Designing a minibinder against BgtE-40011

The surface the binder covers on BgtE-40011, a protein from Blumeria graminis, consists of a helix bearing both charged and hydrophobic side chains, together with a nearby strand and loops. All structures and effects described here come from computation, with no experimental measurement behind them.

The target sequence is: MISRLSSLSIFLGLFISESAARYVCPSTKAFSDYMVGSRADEIYALGERLDSQRGGQSEYGGIKFIGSKDSGYFAFEGSFDPQEKSKIYRVQVVYSTKKTYLIEITHFRGGKTTNTCDGP

The starting binder, a 94-residue helical minibinder, is: MSKFLEFLNSEPLLEAVESLPPSDPEKDLEFIEMFLEYGHVDSNPFQLRRAINASKKDPEVRRELKRILRRAARNHPENREVYEAILEQLDELD

This is the structural model for those sequences.
């Protein structure tokens, strides 16, 4: 019989760390560390290669890549929930620390609201 | 839309994706299928590039990506040019 007490101790440490990396937005939408973190890694890798695009917003259909090494961050605006037409999600990565923010942008008639989601 | 295909095939994106650890092709395909079902063509360039790269090495991934793209082309004709261009690339691997 496998000891559940020693597995439980290790399990709580590992799973708590993984769970704590989730993002929860004011709309109550929750996004996994996989979705947001992998997007952050992608943004960072792409941003380093596009560094010559100073101040560097580029827009291509619904894709907005923003930032540069000079601005101190890279960001990408897109959809994470295909059913939510009024919401765009911005993943933003601070260049020097790789600290990652998820920002929920809700469009409505006459404007938009912008809210940083809770995250690790 | 030709801008999206240019970006999708661009050297910076190819190099960025190549520099990252491999992803799970099944998760990439699931994510792509979900978004294409609702007509989003350009929200997931990284996952789409990864799935295309994986399809070069794995015929099952290629078959599934083709199925998803064909369904998207039928259901969302406004984006058909993009889906068919990608399908043509995949067909050349067969």

At the outset, binder F7, P12, A16, L20 and F46 lie along the target helix, where binder R50 forms a salt bridge with target E42. Binder M34, F35, Y38 and H40 gather around the target loop containing P82. Each candidate alters the binder and is compared with the baseline, the best design so far.

The first candidate combines L5F and A16L. L5 has no steady contact with the target, while A16 rests against target A45 and L46. The candidate ranks far worse, and no reliable pose emerges. Leucine may crowd a spot that fits alanine, though L5F could also contribute.

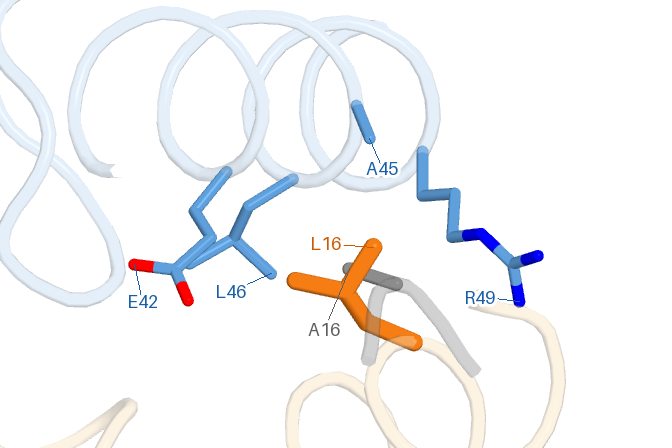
A16L beside target E42, A45, L46 and R49, with the old side chain gray, the new one orange and target residues blue. Each close-up shows one of several predicted models, with close polar atoms joined by dashes; only those that persist from model to model count as bonds in the text.

Next come M1Y, K3V and L20H. Neither M1 nor K3 touches the target consistently, but L20 lies against target D41, E42 and A45. Computed binding goes down sharply, leaving the placement uncertain. Putting a polar ring at position 20 is the likeliest cause, although it is not tested alone.

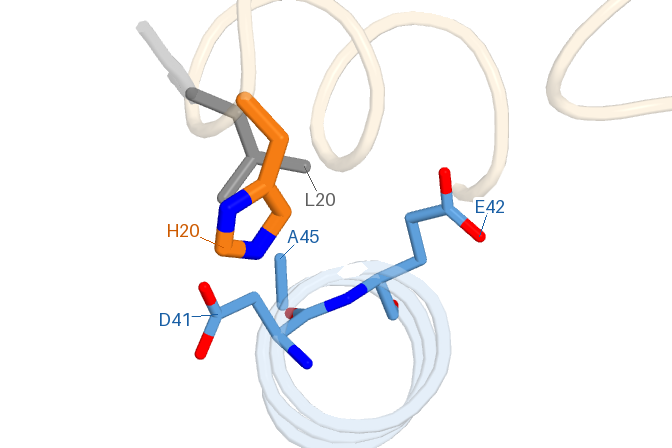
L20H, laid onto the earlier pose, with target D41, E42 and A45.

E15Y, K27L and F35T arrive together. E15 grazes target R49, K27 has no steady partner, and F35 covers target S79, F80 and P82. This is a much poorer predicted binder. The pose shifts: Y15 meets target R49, L27 meets target I10, and T35 keeps only target P82, which binder M34 loses. The new contacts may not make up for the missing aromatic ring.

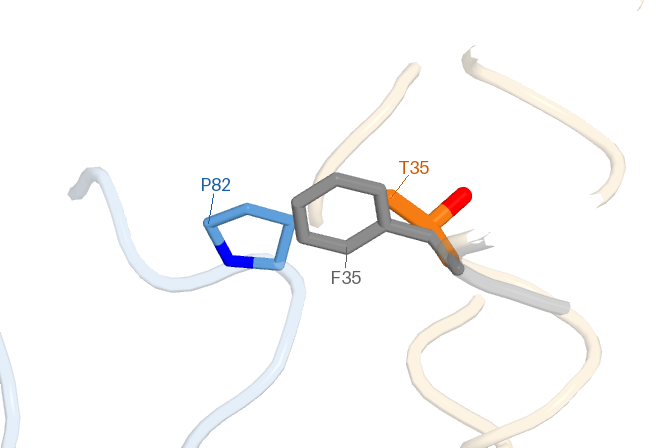
F35T near target P82, with the old binder laid onto the new pose.

Another candidate pairs E15P with F31Q, replacing the glutamate that brushes target R49 and a phenylalanine without steady target contact. It underperforms badly in silico and has no dependable pose. Proline can disrupt a helix and glutamine could weaken the binder's own packing, so either might damage the fold.

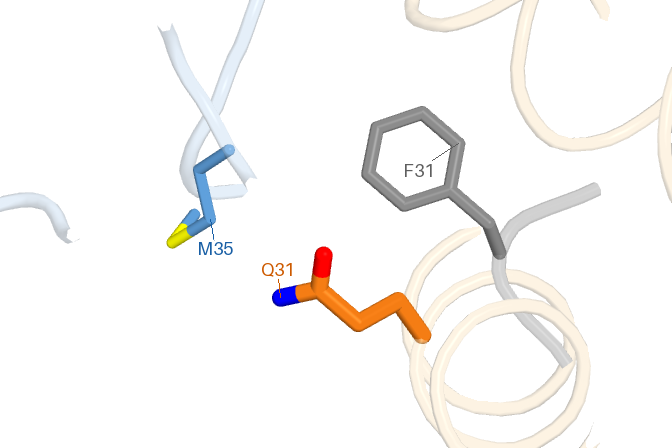
F31Q with target M35.

L13A shortens a helix 2 residue that only skims target L46. The change is predicted to be strongly deleterious. A13 still skims that leucine, binder F7 gains target G61, and binder H40 loses its hydrogen bond to the backbone of target P82. These small differences do not explain so large a drop.

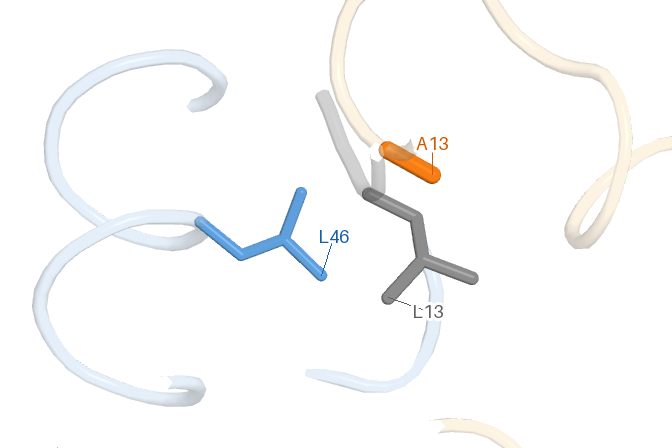
L13A beside target L46, with the old binder laid onto the new pose.

A16I puts a branched side chain where alanine meets target A45 and L46. It ranks worse. I16 keeps both and reaches target R49, but the binder shifts, gaining polar contacts with target R49 and Y34 while losing packing on target A45, L46 and L50 from other residues. The extra bulk probably pushes the helices out of their fit.

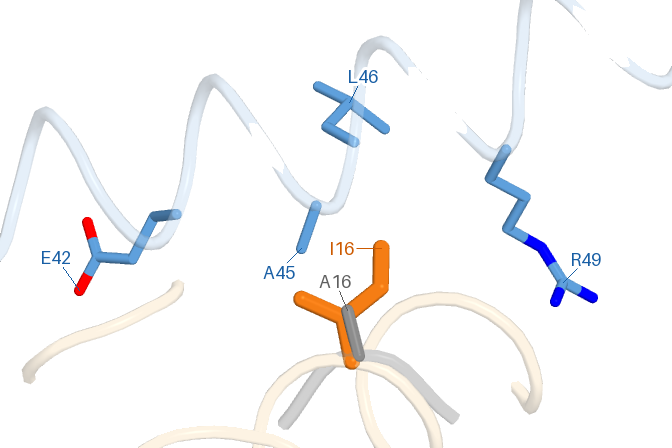
A16I with target E42, A45, L46 and R49.

Y38H replaces a tyrosine that lies against target P82 and Q83 and hydrogen bonds to the latter. The change is predicted to be neutral, and the baseline stays. Histidine keeps the packing without the hydrogen bond, suggesting that a ring against this loop matters more than the bond.

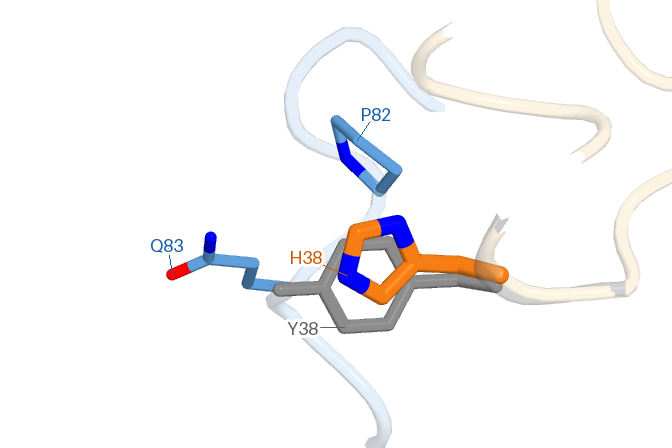
Y38H with target P82 and Q83, the old binder laid onto the new pose.

H40N is tried with Q47E. H40 touches target P82 and hydrogen bonds to its backbone, while Q47 sits at the fringe of target R39 and E42. Computed binding goes up, and both changes enter the baseline. N40 merely brushes target S79, but E47 forms a salt bridge with target R39. That charge pair is a plausible source of the gain, though the two changes are not separated.

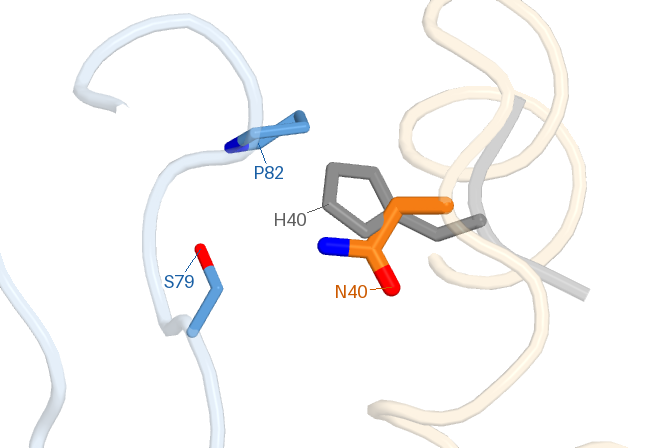
H40N with target S79 and P82.

The next pair is L20V and F46R. L20 contacts target D41, E42 and A45, and F46 nestles against target R39, E42 and L46. The result is a far poorer predicted binder, with no trustworthy pose. Valine has less reach, and arginine brings positive charge to a partly hydrophobic site beside target R39. Either could be responsible.

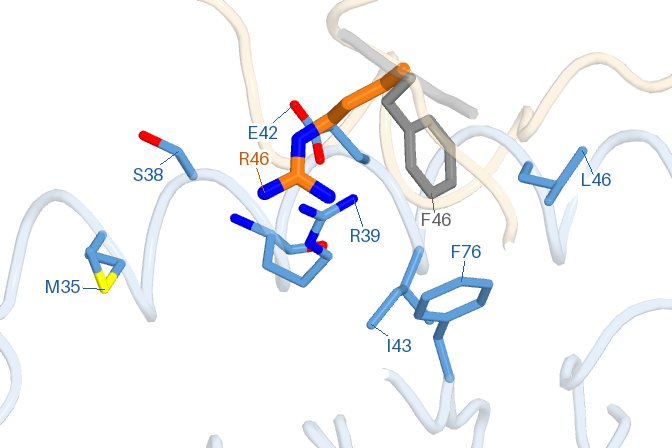
F46R, laid onto the earlier pose, among target residues including R39, E42, I43, L46 and F76.

A16D and F46Y alter the alanine on target A45 and L46 and the phenylalanine on target R39, E42 and L46. Together they rank far worse, and the binder cannot be placed with confidence. Both add polar groups to packed positions, where shedding water is likely to be costly.

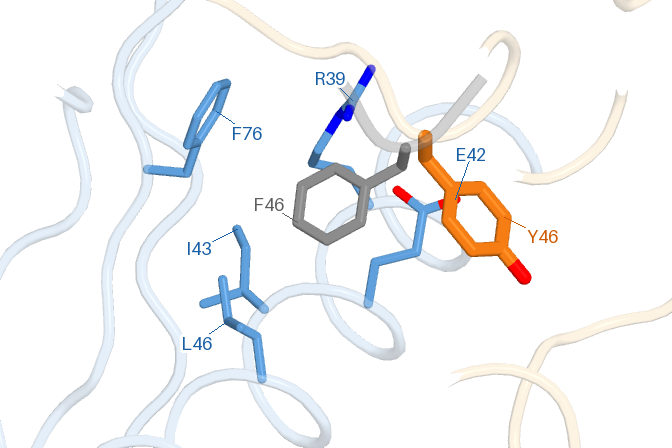
F46Y, laid onto the earlier pose, with target R39, E42, I43, L46 and F76.

A16F, on its own, sets a ring where alanine faces target A45 and L46. Computed binding falls steeply and the pose becomes unreliable. Leucine, isoleucine, aspartate and phenylalanine are all larger than alanine, so lack of room would fit every result at this position.

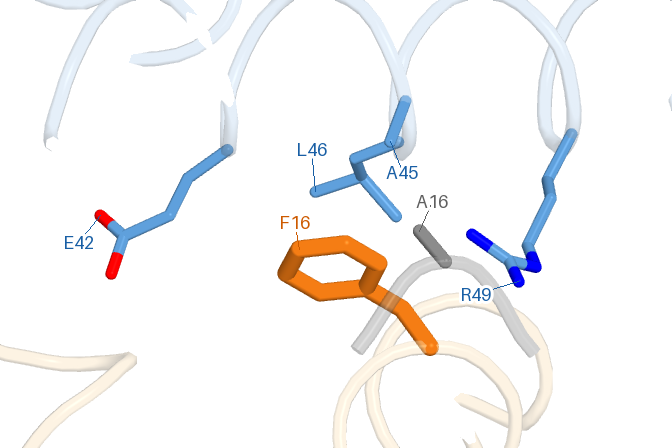
A16F with target E42, A45, L46 and R49.

F7N, L13Y and D42E form the next candidate. F7 packs against target L46, Y60 and I63, L13 lightly touches target L46, and binder D42 grazes target K64 and F76. The trio outperforms the baseline in silico and is carried forward. N7 rests on target G61, Y13 packs against target L46 and hydrogen bonds to the G61 backbone, and binder E42 has no steady contact. Binder D24 and K27 also engage target Y34. The binder may be seating itself better, but no single change can take the credit.

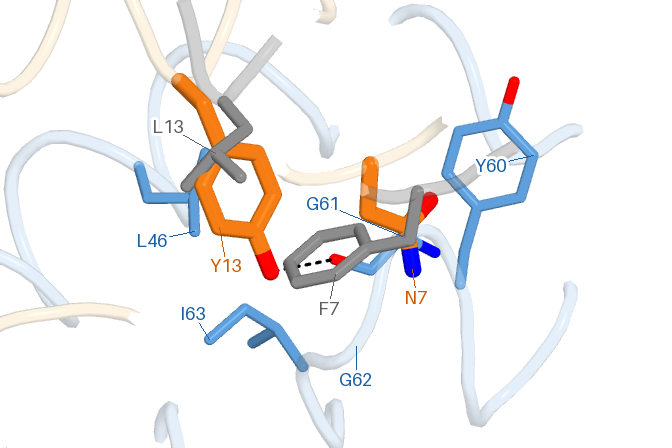
F7N and L13Y with target L46, Y60, G61, G62 and I63.

Y13A then removes the ring that contacts target L46 and the backbone of target G61. It is predicted to be beneficial and becomes the baseline. A13 retains target L46 and gives up the hydrogen bond, while binder V17 gains packing on target E42 and binder R49 a salt bridge to it. Perhaps the small residue lets the helices settle closer. Since alanine ranked far below leucine in the starting design, its value seems to depend on the surrounding sequence.

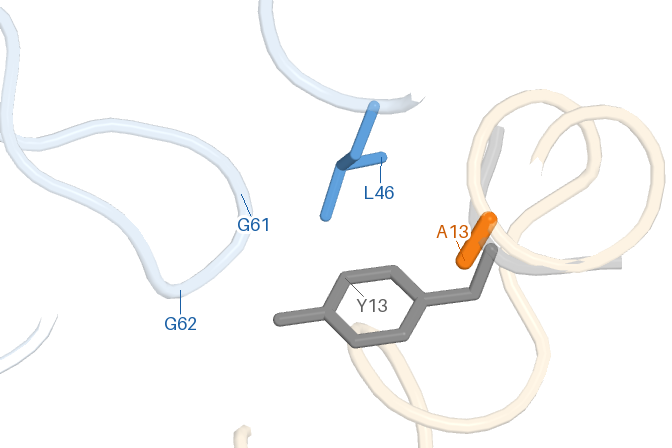
Y13A with target L46, G61 and G62.

L20Y, F35T and F46Y change residues across the interface. L20 now lies on target D41 and E42, F35 spans target S79 through P82, and F46 contacts target R39, E42, I43 and F76. This candidate underperforms by a wide margin, yielding no credible pose. Each change puts a hydroxyl into a packed position, and their effects cannot be told apart.

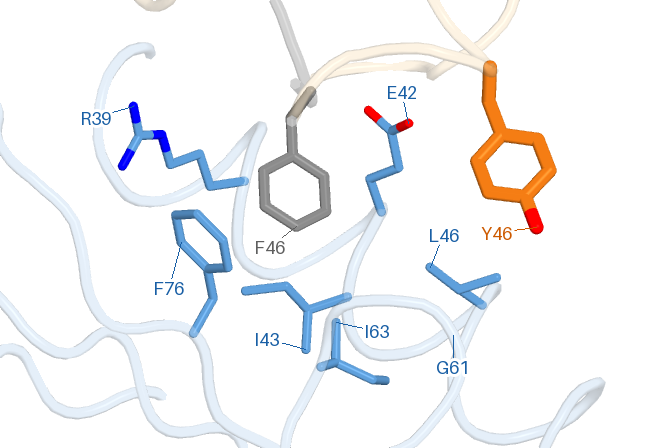
F46Y, laid onto the earlier pose, among target residues including R39, E42, I43 and F76.

F31W enlarges a residue that by now touches target F80. It ranks far worse. The pose shifts, W31 only grazes target E59, and binder N7 and P45 lose target G61 and F76, respectively. The larger ring probably does not fit where phenylalanine does.

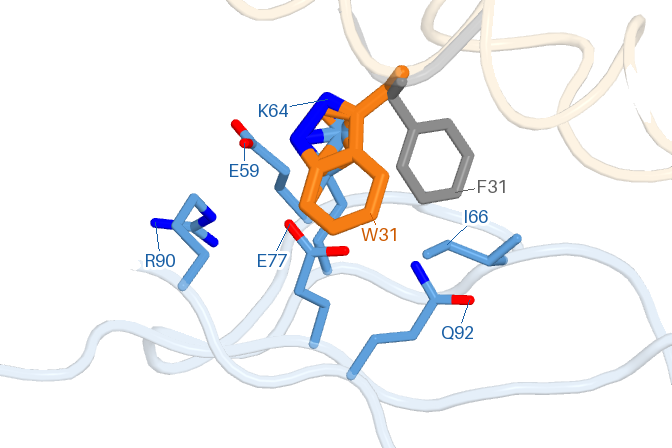
F31W with target residues including E59, K64, I66 and E77, the old binder laid onto the new pose.

R50H replaces an arginine that forms a salt bridge with target E42, lies against target S38 and hydrogen bonds to its backbone. The change is predicted to be highly deleterious, and no convincing pose remains. Histidine is shorter and mostly uncharged, so it is unlikely to sustain these interactions.

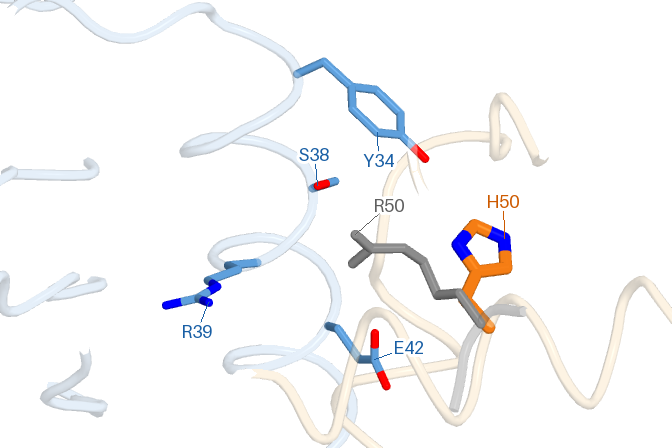
R50H, laid onto the earlier pose, with target Y34, S38, R39 and E42.

F35A strips the ring from the residue covering target S79, F80, D81 and P82. Computed binding goes down a long way. A35 has no steady target contact, the binder shifts, and its N7 leaves target G61. In line with both candidates carrying F35T, this loop appears to need a broad hydrophobic partner.

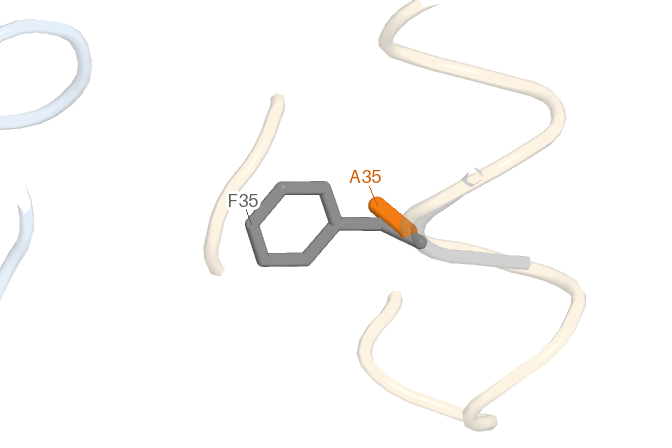
F35A, with the old binder laid onto the new pose and no target residue close enough to draw.

F46V shrinks the side chain lodged among target R39, E42, I43 and F76. The candidate is a much poorer predicted binder and lacks a reliable pose. Valine is hydrophobic but probably too small to fill the site. With the arginine and tyrosine candidates, this suggests that both size and a nonpolar ring matter.

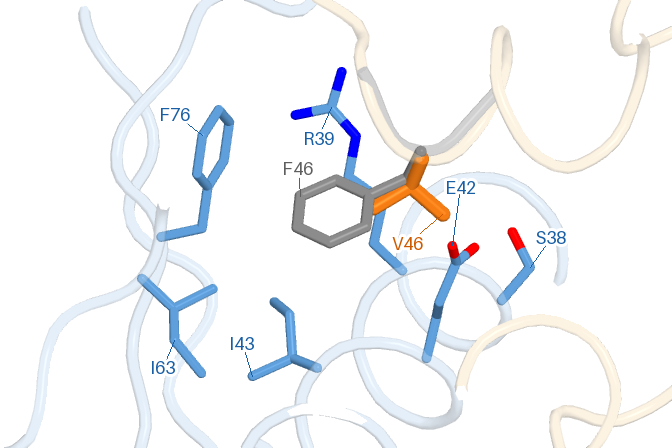
F46V, laid onto the earlier pose, with target S38, R39, E42, I43, I63 and F76.

The best design overall is the Y13A candidate, which differs from the start by F7N, L13A, H40N, D42E and Q47E. It ranks far better than the start, and its interface is predicted with confidence.

Its sequence is: MSKFLENLNSEPALEAVESLPPSDPEKDLEFIEMFLEYGNVESNPFELRRAINASKKDPEVRRELKRILRRAARNHPENREVYEAILEQLDELD

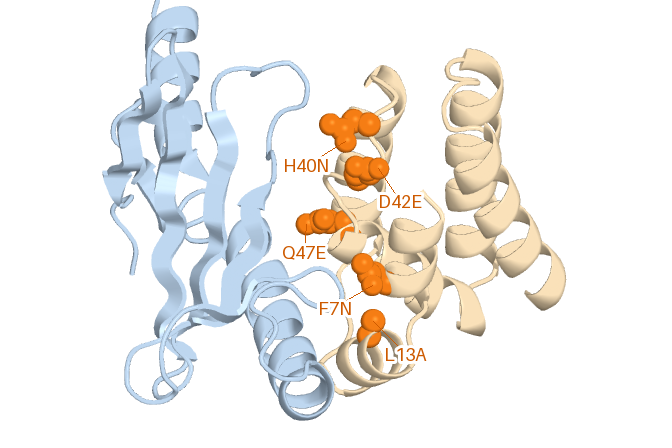
The final complex, with the target pale blue, the binder pale orange and side chains that differ from the start as orange spheres.

For this target, the predictions favor a binder that fits closely along the helix and also covers the loop around P82. They favor phenylalanine at binder position 46, among target R39, E42, I43 and F76, at position 35, across target S79 to P82, and at position 31, against target F80. Position 38 accepts either tyrosine or histidine. Facing target A45 and L46, alanine is preferred at position 16 and, in the final setting, suits position 13. Leucine is the safest choice at position 20, although it was only replaced alongside other changes.

The predictions also favor complementary charges along the target helix: arginine at binder position 50 for target E42 and, less certainly, glutamate at position 47 for target R39. They argue against added bulk at positions 16 and 31, smaller or more polar side chains at 35 and 46, and histidine in place of the arginine at 50.